# Shaping a nanobody against small nuclear ribonucleoprotein E

A phenylalanine juts from a helix of small nuclear ribonucleoprotein E, our target, and the starting nanobody gathers aromatic side chains around it. Every structure and binding outcome here comes from computational prediction, not from laboratory measurement.

Target: MLQSVLLLCFSLSAVLQNLIFRYLQNRSRIQVWLYEQVNMRIEGCIIGFDEYMNLVLDDAEEIHSKTKSRKQLGRIMLKGDNITLLQSVSN

Starting nanobody: QVQLVESGGGLVQAGGSLRLSCAASGFTSSNYTTHWYRQAPGKEREWVAAIFSRSGSSHYADSVKGRFTISRDNAKNTVYLQMNSLKPEDTAVYYCNVLDIRGGTGFGHYWGQGTQVTVSS

Predicted structure:
């Protein structure tokens, strides 16, 4: 099973859509890397997404790259054009 | 306000078919995704299928691929789940769920009340 997906473009494809639906099916907690954001990433559970890769995450946390500190964000939406990488948290 | 009303559940023998409906109202956006989930007694809620509003692209959980079909009637603003070759393990309350992306940073996430499907052996 793929544990990470490197997003090299922002267009939705059937392969990418199916991978994200597998995260939804498996209730996977994922980490999300954002375009031009090297200082932090977002972690959360996918509860929905649209065909433009806009994601709604529940129990979301902001994870700072240097300190590894976590900030609770609750339920958030991430704009798809800002997402560069999705990775399953190993569980 | 968005309202979702599921219907079409019932009792059916194994191998039979049912068609569930999710009638939706109150959307202000054309960009939303409709999901079906199900929950059997004592189990976690399980994702079943989804359809995108614009493309009509459909997706299925492994356990239902080839047996269930999700479709949309734009004129009625209704999403259907055609369930064929039903098995006792399909017994659950089926829920309609809508993710409505409203431009900018706004979104809505809505659930229906559910409809019971019981498949007897």

Numbering runs sequentially along each chain, not by an antibody scheme. That phenylalanine, target Phe21, meets the binder's framework Trp47 and its CDR2 residues Ala50, Phe52 and His59. CDR3 covers target strands bearing Ile47, Phe49, Val56 and Met77, while CDR1 and CDR2 hydrogen-bond to the target's acidic Asp50 and Glu51.

Each mutant is built on and compared with the current lead, initially this starting nanobody.

## p.Arg54Asn/p.Thr105Tyr

Would p.Arg54Asn/p.Thr105Tyr be a gain or a loss for binding? Neither, by prediction.

In CDR2, Asn54 keeps a hydrogen bond to target Tyr52 but gives up arginine's packing on that ring and its backbone hydrogen bond to target Glu51. In CDR3, Thr105 grazes target Met77, whereas Tyr105 finds no lasting partner. Binder Asp62 adds a hydrogen bond to target Gln25. Neither mutation is kept.

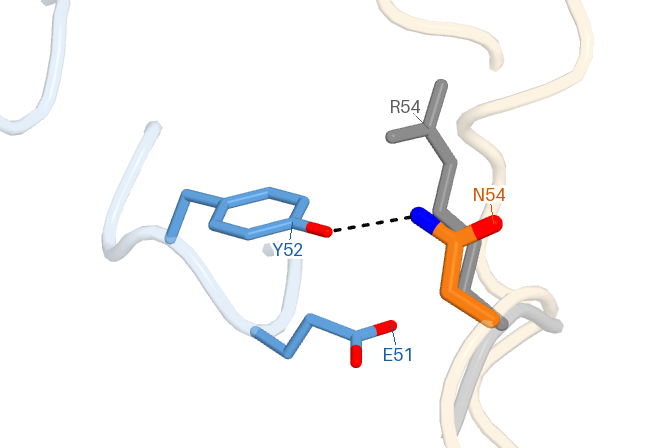
The p.Arg54Asn site, with the old side chain gray, the new one orange, and target Glu51 and Tyr52 blue. Only one of the repeated predictions is pictured each time, with dashes for its possible hydrogen bonds; the text counts only contacts that most of the models share.

## p.Arg54Ile

Up, down or flat: where does p.Arg54Ile send predicted binding? Flat.

Isoleucine still rests against target Tyr52, but the hydrogen bonds to Tyr52 and Glu51 vanish. They apparently contribute little, perhaps because water can replace them. The current lead stands.

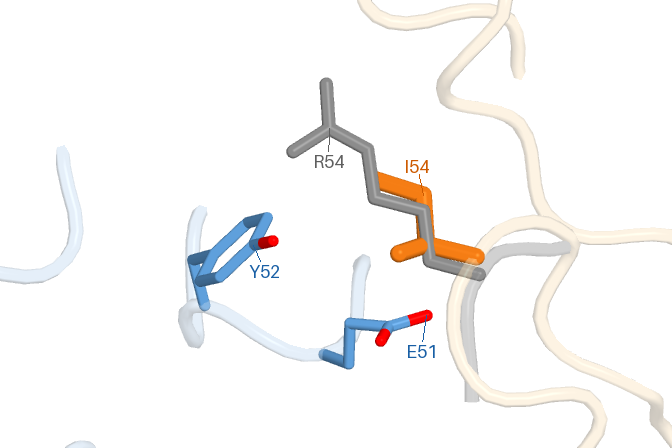
The p.Arg54Ile mutation beside target Glu51 and Tyr52.

## p.Thr33Asn/p.Ala50Gly

Can you tell whether p.Thr33Asn/p.Ala50Gly damages the interface? Yes, predicted binding suffers badly.

In the current lead, CDR1's Thr33 hydrogen-bonds to the backbone of target Phe49, and Ala50 sets its methyl group against target Phe21. The mutant cannot be placed reliably on the target and is dropped. Asparagine may misalign the bond, or glycine may leave a gap; we cannot separate the two.

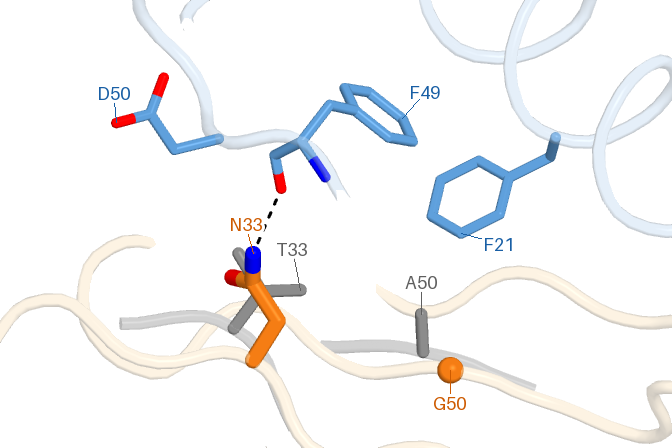
The p.Thr33Asn/p.Ala50Gly pair with target Phe21, Phe49 and Asp50.

## p.Gly104Glu

Does p.Gly104Glu reduce the binder's hold on the target? No, the modelled hold is essentially unaffected.

Gly104 in CDR3 only brushes target Met77 and Lys79. You might expect glutamate to pair with that lysine, but it makes no stable contact, and binder Asn31 stops packing against target Tyr52. The mutation is left behind.

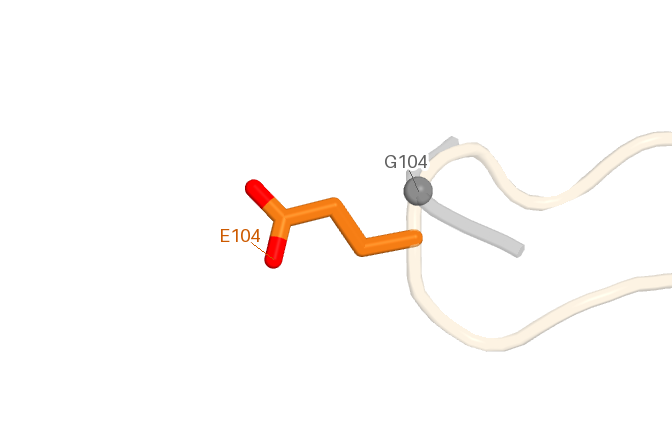
The p.Gly104Glu site, with no target residue near enough to draw.

## p.Phe52Ile

How does p.Phe52Ile look for binding? Very poor: predicted binding deteriorates sharply.

Binder Phe52 lies between the target's helix, at Gln17 and Phe21, and its Phe49, Asp50 and Glu51. With isoleucine, no trustworthy bound arrangement emerges, so phenylalanine stays. Hydrophobicity alone seems insufficient where a flat ring fits.

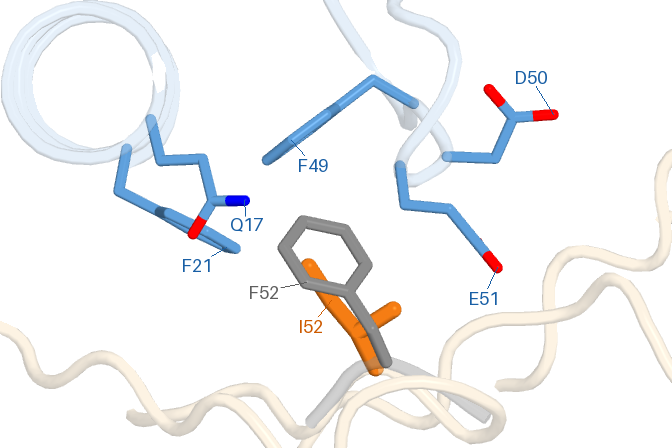
The p.Phe52Ile mutation among target Gln17, Phe21, Phe49, Asp50 and Glu51.

## p.Ile101Leu

Is p.Ile101Leu a gain or a loss? Neither one, as computed.

Ile101 in CDR3 touches target Asp50 and Met77. Leucine keeps both and also reaches target Phe49 and Asn54, while binder Asp62 gains contact with target Gln25. More contacts need not mean a better design, and the current lead is unchanged.

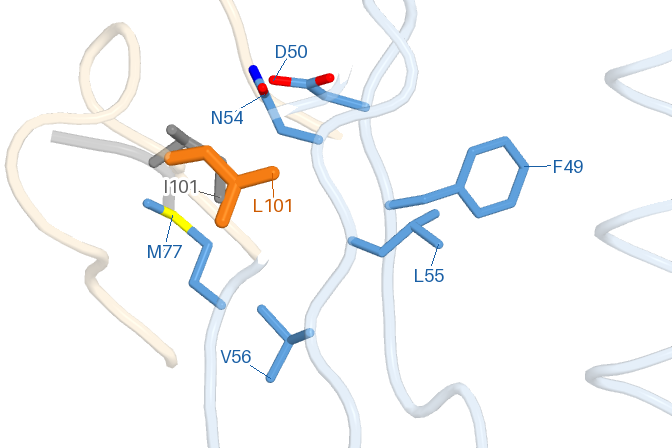
The p.Ile101Leu mutation near target Phe49, Asp50, Asn54 and Met77.

## p.Phe52Ser

Does predicted binding go up, go down or stay flat with p.Phe52Ser? Down, a long way.

Small, polar serine probably leaves empty the space that the ring fills between target Phe21 and Phe49. The mutant settles into no convincing position on the target and is discarded.

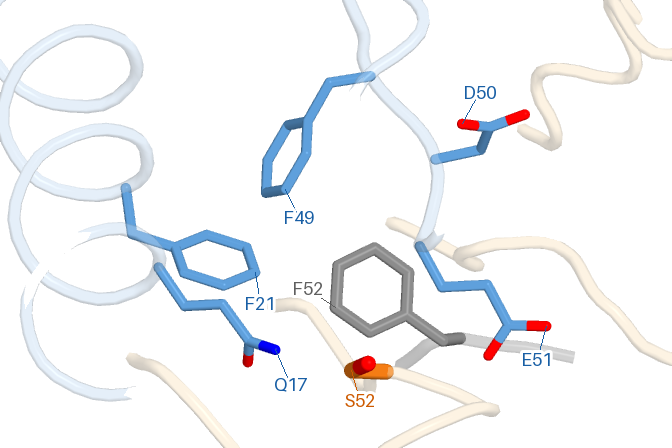
The p.Phe52Ser mutation among target Gln17, Phe21, Phe49, Asp50 and Glu51.

## p.Gly104Ser

Would you say p.Gly104Ser damages the interface? No, binding is expected to hold.

Serine loses glycine's faint touch on target Met77 and still only skims Lys79, although the backbone of binder Gly103 now hydrogen-bonds to that lysine. This peripheral position seems tolerant, and glycine remains.

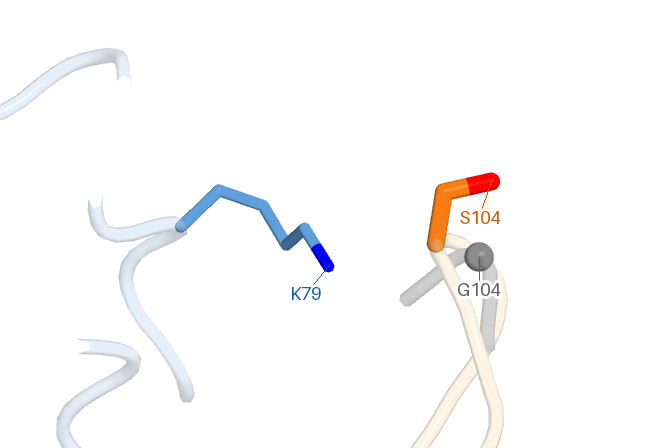
The p.Gly104Ser mutation beside target Lys79.

## p.Leu99Tyr

Does p.Leu99Tyr loosen the binder's hold? Yes, the predicted hold is reduced.

Leu99 in CDR3 sits on a largely nonpolar patch formed by target Gly48, Phe49 and Val56. Tyrosine may be too bulky there, though the mutant's placement is too uncertain to show it. Leucine stays.

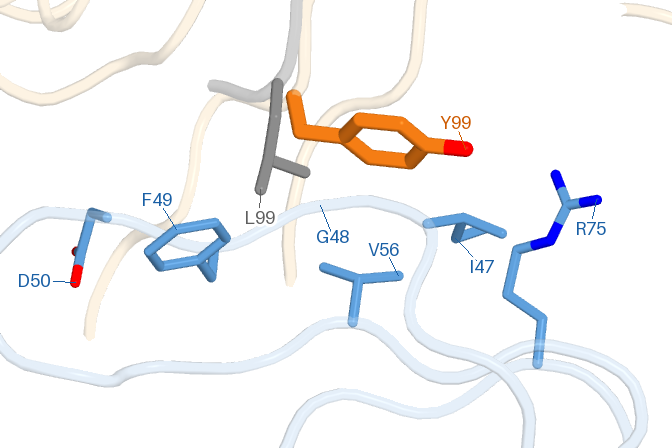
The p.Leu99Tyr mutation facing target Gly48, Phe49, Val56 and their neighbors.

## p.His109Tyr

How does p.His109Tyr look? Promising: predicted binding improves.

His109 in CDR3 leans on target Ile47. Tyrosine keeps that contact and extends to target Arg75, so its longer aromatic side chain plausibly covers this surface better. Binder Asp62 loses its backbone hydrogen bond to target Gln25, yet the mutant becomes the current lead.

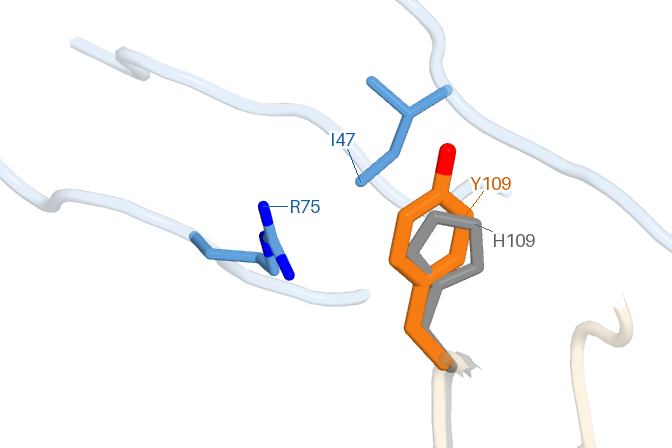
The p.His109Tyr mutation with target Ile47 and Arg75.

## p.Tyr32Thr/p.Ser57Asn

Would p.Tyr32Thr/p.Ser57Asn be a gain or a loss? A predicted gain.

Position 32 in CDR1 has no lasting target contact before or after. In CDR2, Ser57 also has none, but the longer Asn57 hydrogen-bonds to target Glu51. An amide donating to a carboxylate is a tempting explanation, though neither mutation is tested alone. Both enter the current lead.

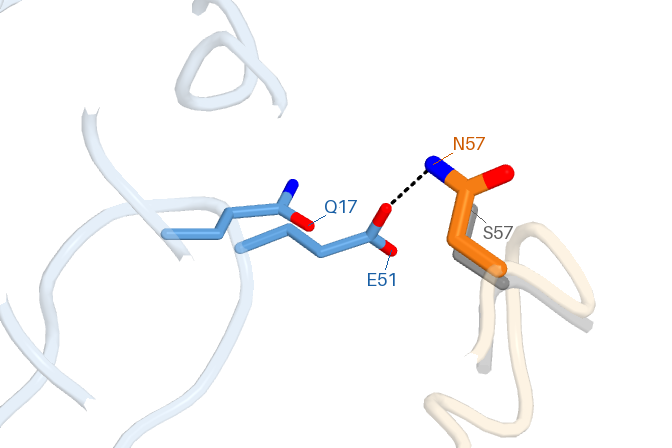
The p.Ser57Asn mutation near target Gln17 and Glu51.

## p.Leu99Phe/p.Tyr109Leu

Up, down or flat: how does p.Leu99Phe/p.Tyr109Leu affect computed binding? Steeply down.

Phe99 meets the same target residues as leucine. Leu109 retains target Ile47 but loses Arg75, and binder Phe107 parts from target Ile76. Either mutation could be unsettling CDR3, and neither is carried forward.

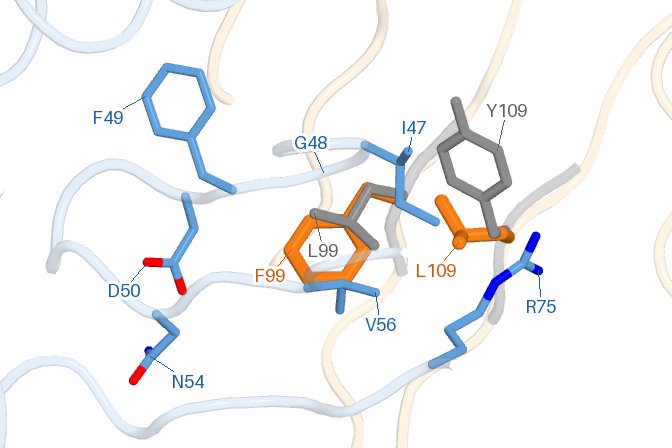
The p.Leu99Phe/p.Tyr109Leu pair near target Ile47, Gly48, Phe49, Val56 and Arg75.

## p.Phe52Trp

Can you tell whether p.Phe52Trp harms the interface? Yes, binding is predicted to suffer.

Tryptophan touches the same target residues as phenylalanine, but binder His59 loses its hydrogen bond to target Asn18. The larger ring may crowd its neighbors, suggesting that size matters alongside aromatic character. The current lead keeps Phe52.

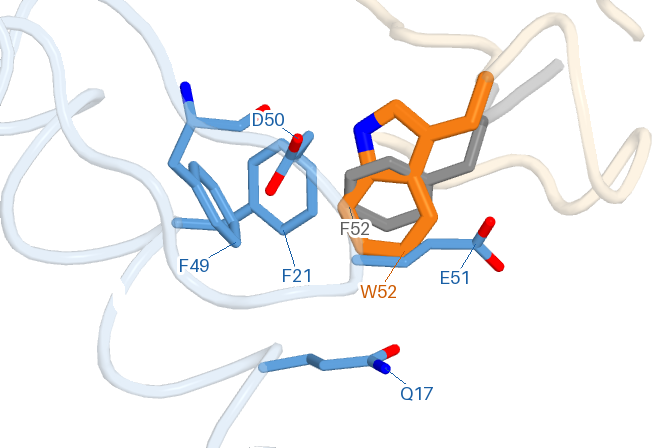
The p.Phe52Trp mutation among target Gln17, Phe21, Phe49, Asp50 and Glu51.

## p.Leu99Phe

Does p.Leu99Phe alone reduce the hold? Yes, the modelled hold weakens.

The ring still covers target Gly48, Phe49 and Val56, and binder Tyr37 picks up target Leu24. However, binder Ile101 loses target Met77, and binder Phe107 loses target Ile76, as though extra bulk props CDR3 away. Leucine is retained. Since the double mutant fares worse still, p.Tyr109Leu probably carries its own cost.

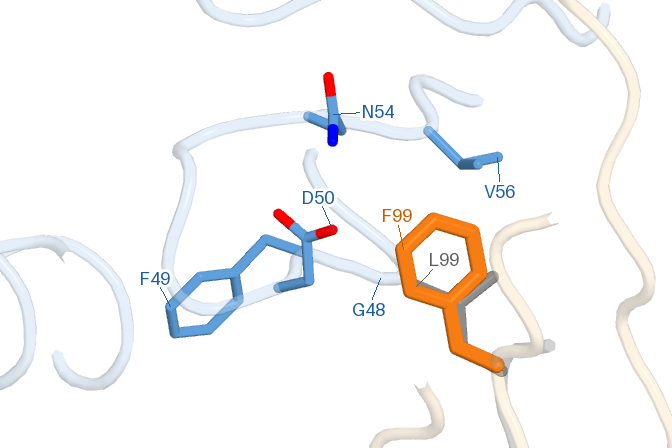
The p.Leu99Phe mutation with target Gly48, Phe49, Asp50, Asn54 and Val56.

## p.His35Met

How does p.His35Met look for binding? Encouraging, with a computed improvement.

His35 in CDR1 hardly reaches target Phe21 and Leu24. Flexible, nonpolar methionine settles against Leu24, likely a better match for this greasy helix face. Binder Tyr109 also gains a hydrogen bond to the backbone of target Ile47. This mutant becomes the current lead.

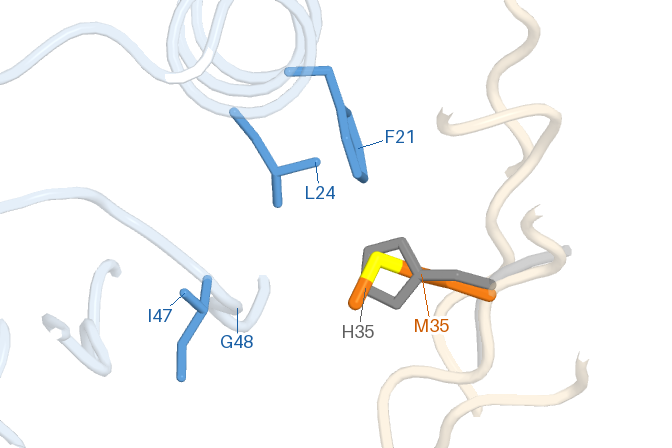
The p.His35Met mutation near target Phe21, Leu24, Ile47 and Gly48.

## p.Tyr109Asp

Is p.Tyr109Asp a gain or a loss for binding? A loss, by prediction.

Aspartate forms a salt bridge with target Arg75 but surrenders tyrosine's packing against Ile47 and Arg75, along with the hydrogen bond to Ile47's backbone. The charge pair apparently cannot repay this, so Tyr109 stays.

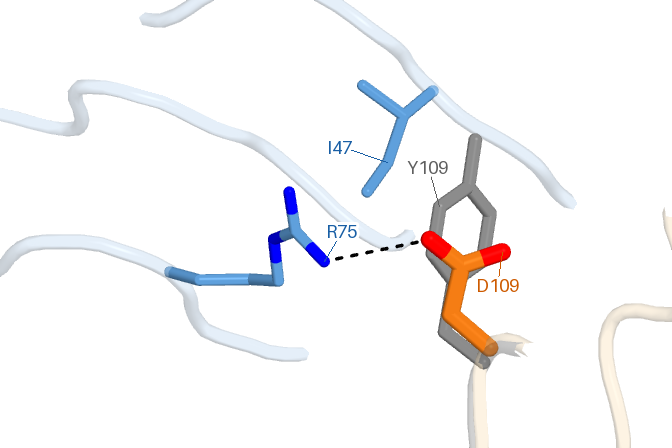
The p.Tyr109Asp mutation with target Ile47 and Arg75.

## The final design

The best design carries p.Tyr32Thr/p.His35Met/p.Ser57Asn/p.His109Tyr. It is predicted to bind far better than the starting nanobody, through a confidently modelled interface.

Final nanobody: QVQLVESGGGLVQAGGSLRLSCAASGFTSSNTTTMWYRQAPGKEREWVAAIFSRSGNSHYADSVKGRFTISRDNAKNTVYLQMNSLKPEDTAVYYCNVLDIRGGTGFGYYWGQGTQVTVSS

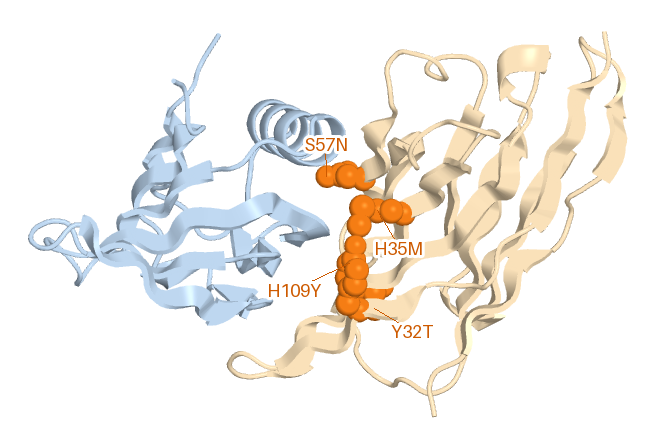
The final complex, with the target pale blue, the binder pale orange and the mutated side chains as orange spheres.

## What this target wants

Along the target's helix, the predictions favor close packing around Phe21 and Leu24 by binder Met35, Trp47, Ala50, Phe52 and His59. Over the target's strands, they favor a compact aliphatic Leu99, isoleucine or leucine at 101, and aromatic Phe107 and Tyr109, the last both packing and hydrogen-bonding.

Polar binder residues complete the modelled interface: Thr33 bonds to the backbone of target Phe49, Asn31 to target Asp50 and Ser55 to target Glu51, while Glu44 pairs with target Arg27. Binder Thr32 and Asn57 are favored together, although the Asn57 hydrogen bond is not among the final design's steady contacts, leaving the reason uncertain.

The mutations tried at binder positions 54, 104 and 105 make little computed difference. The predictions argue against shrinking or enlarging Phe52, placing an aromatic ring at 99, combining Asn33 with Gly50, and trading Tyr109 for a shorter side chain, even one that offers a salt bridge.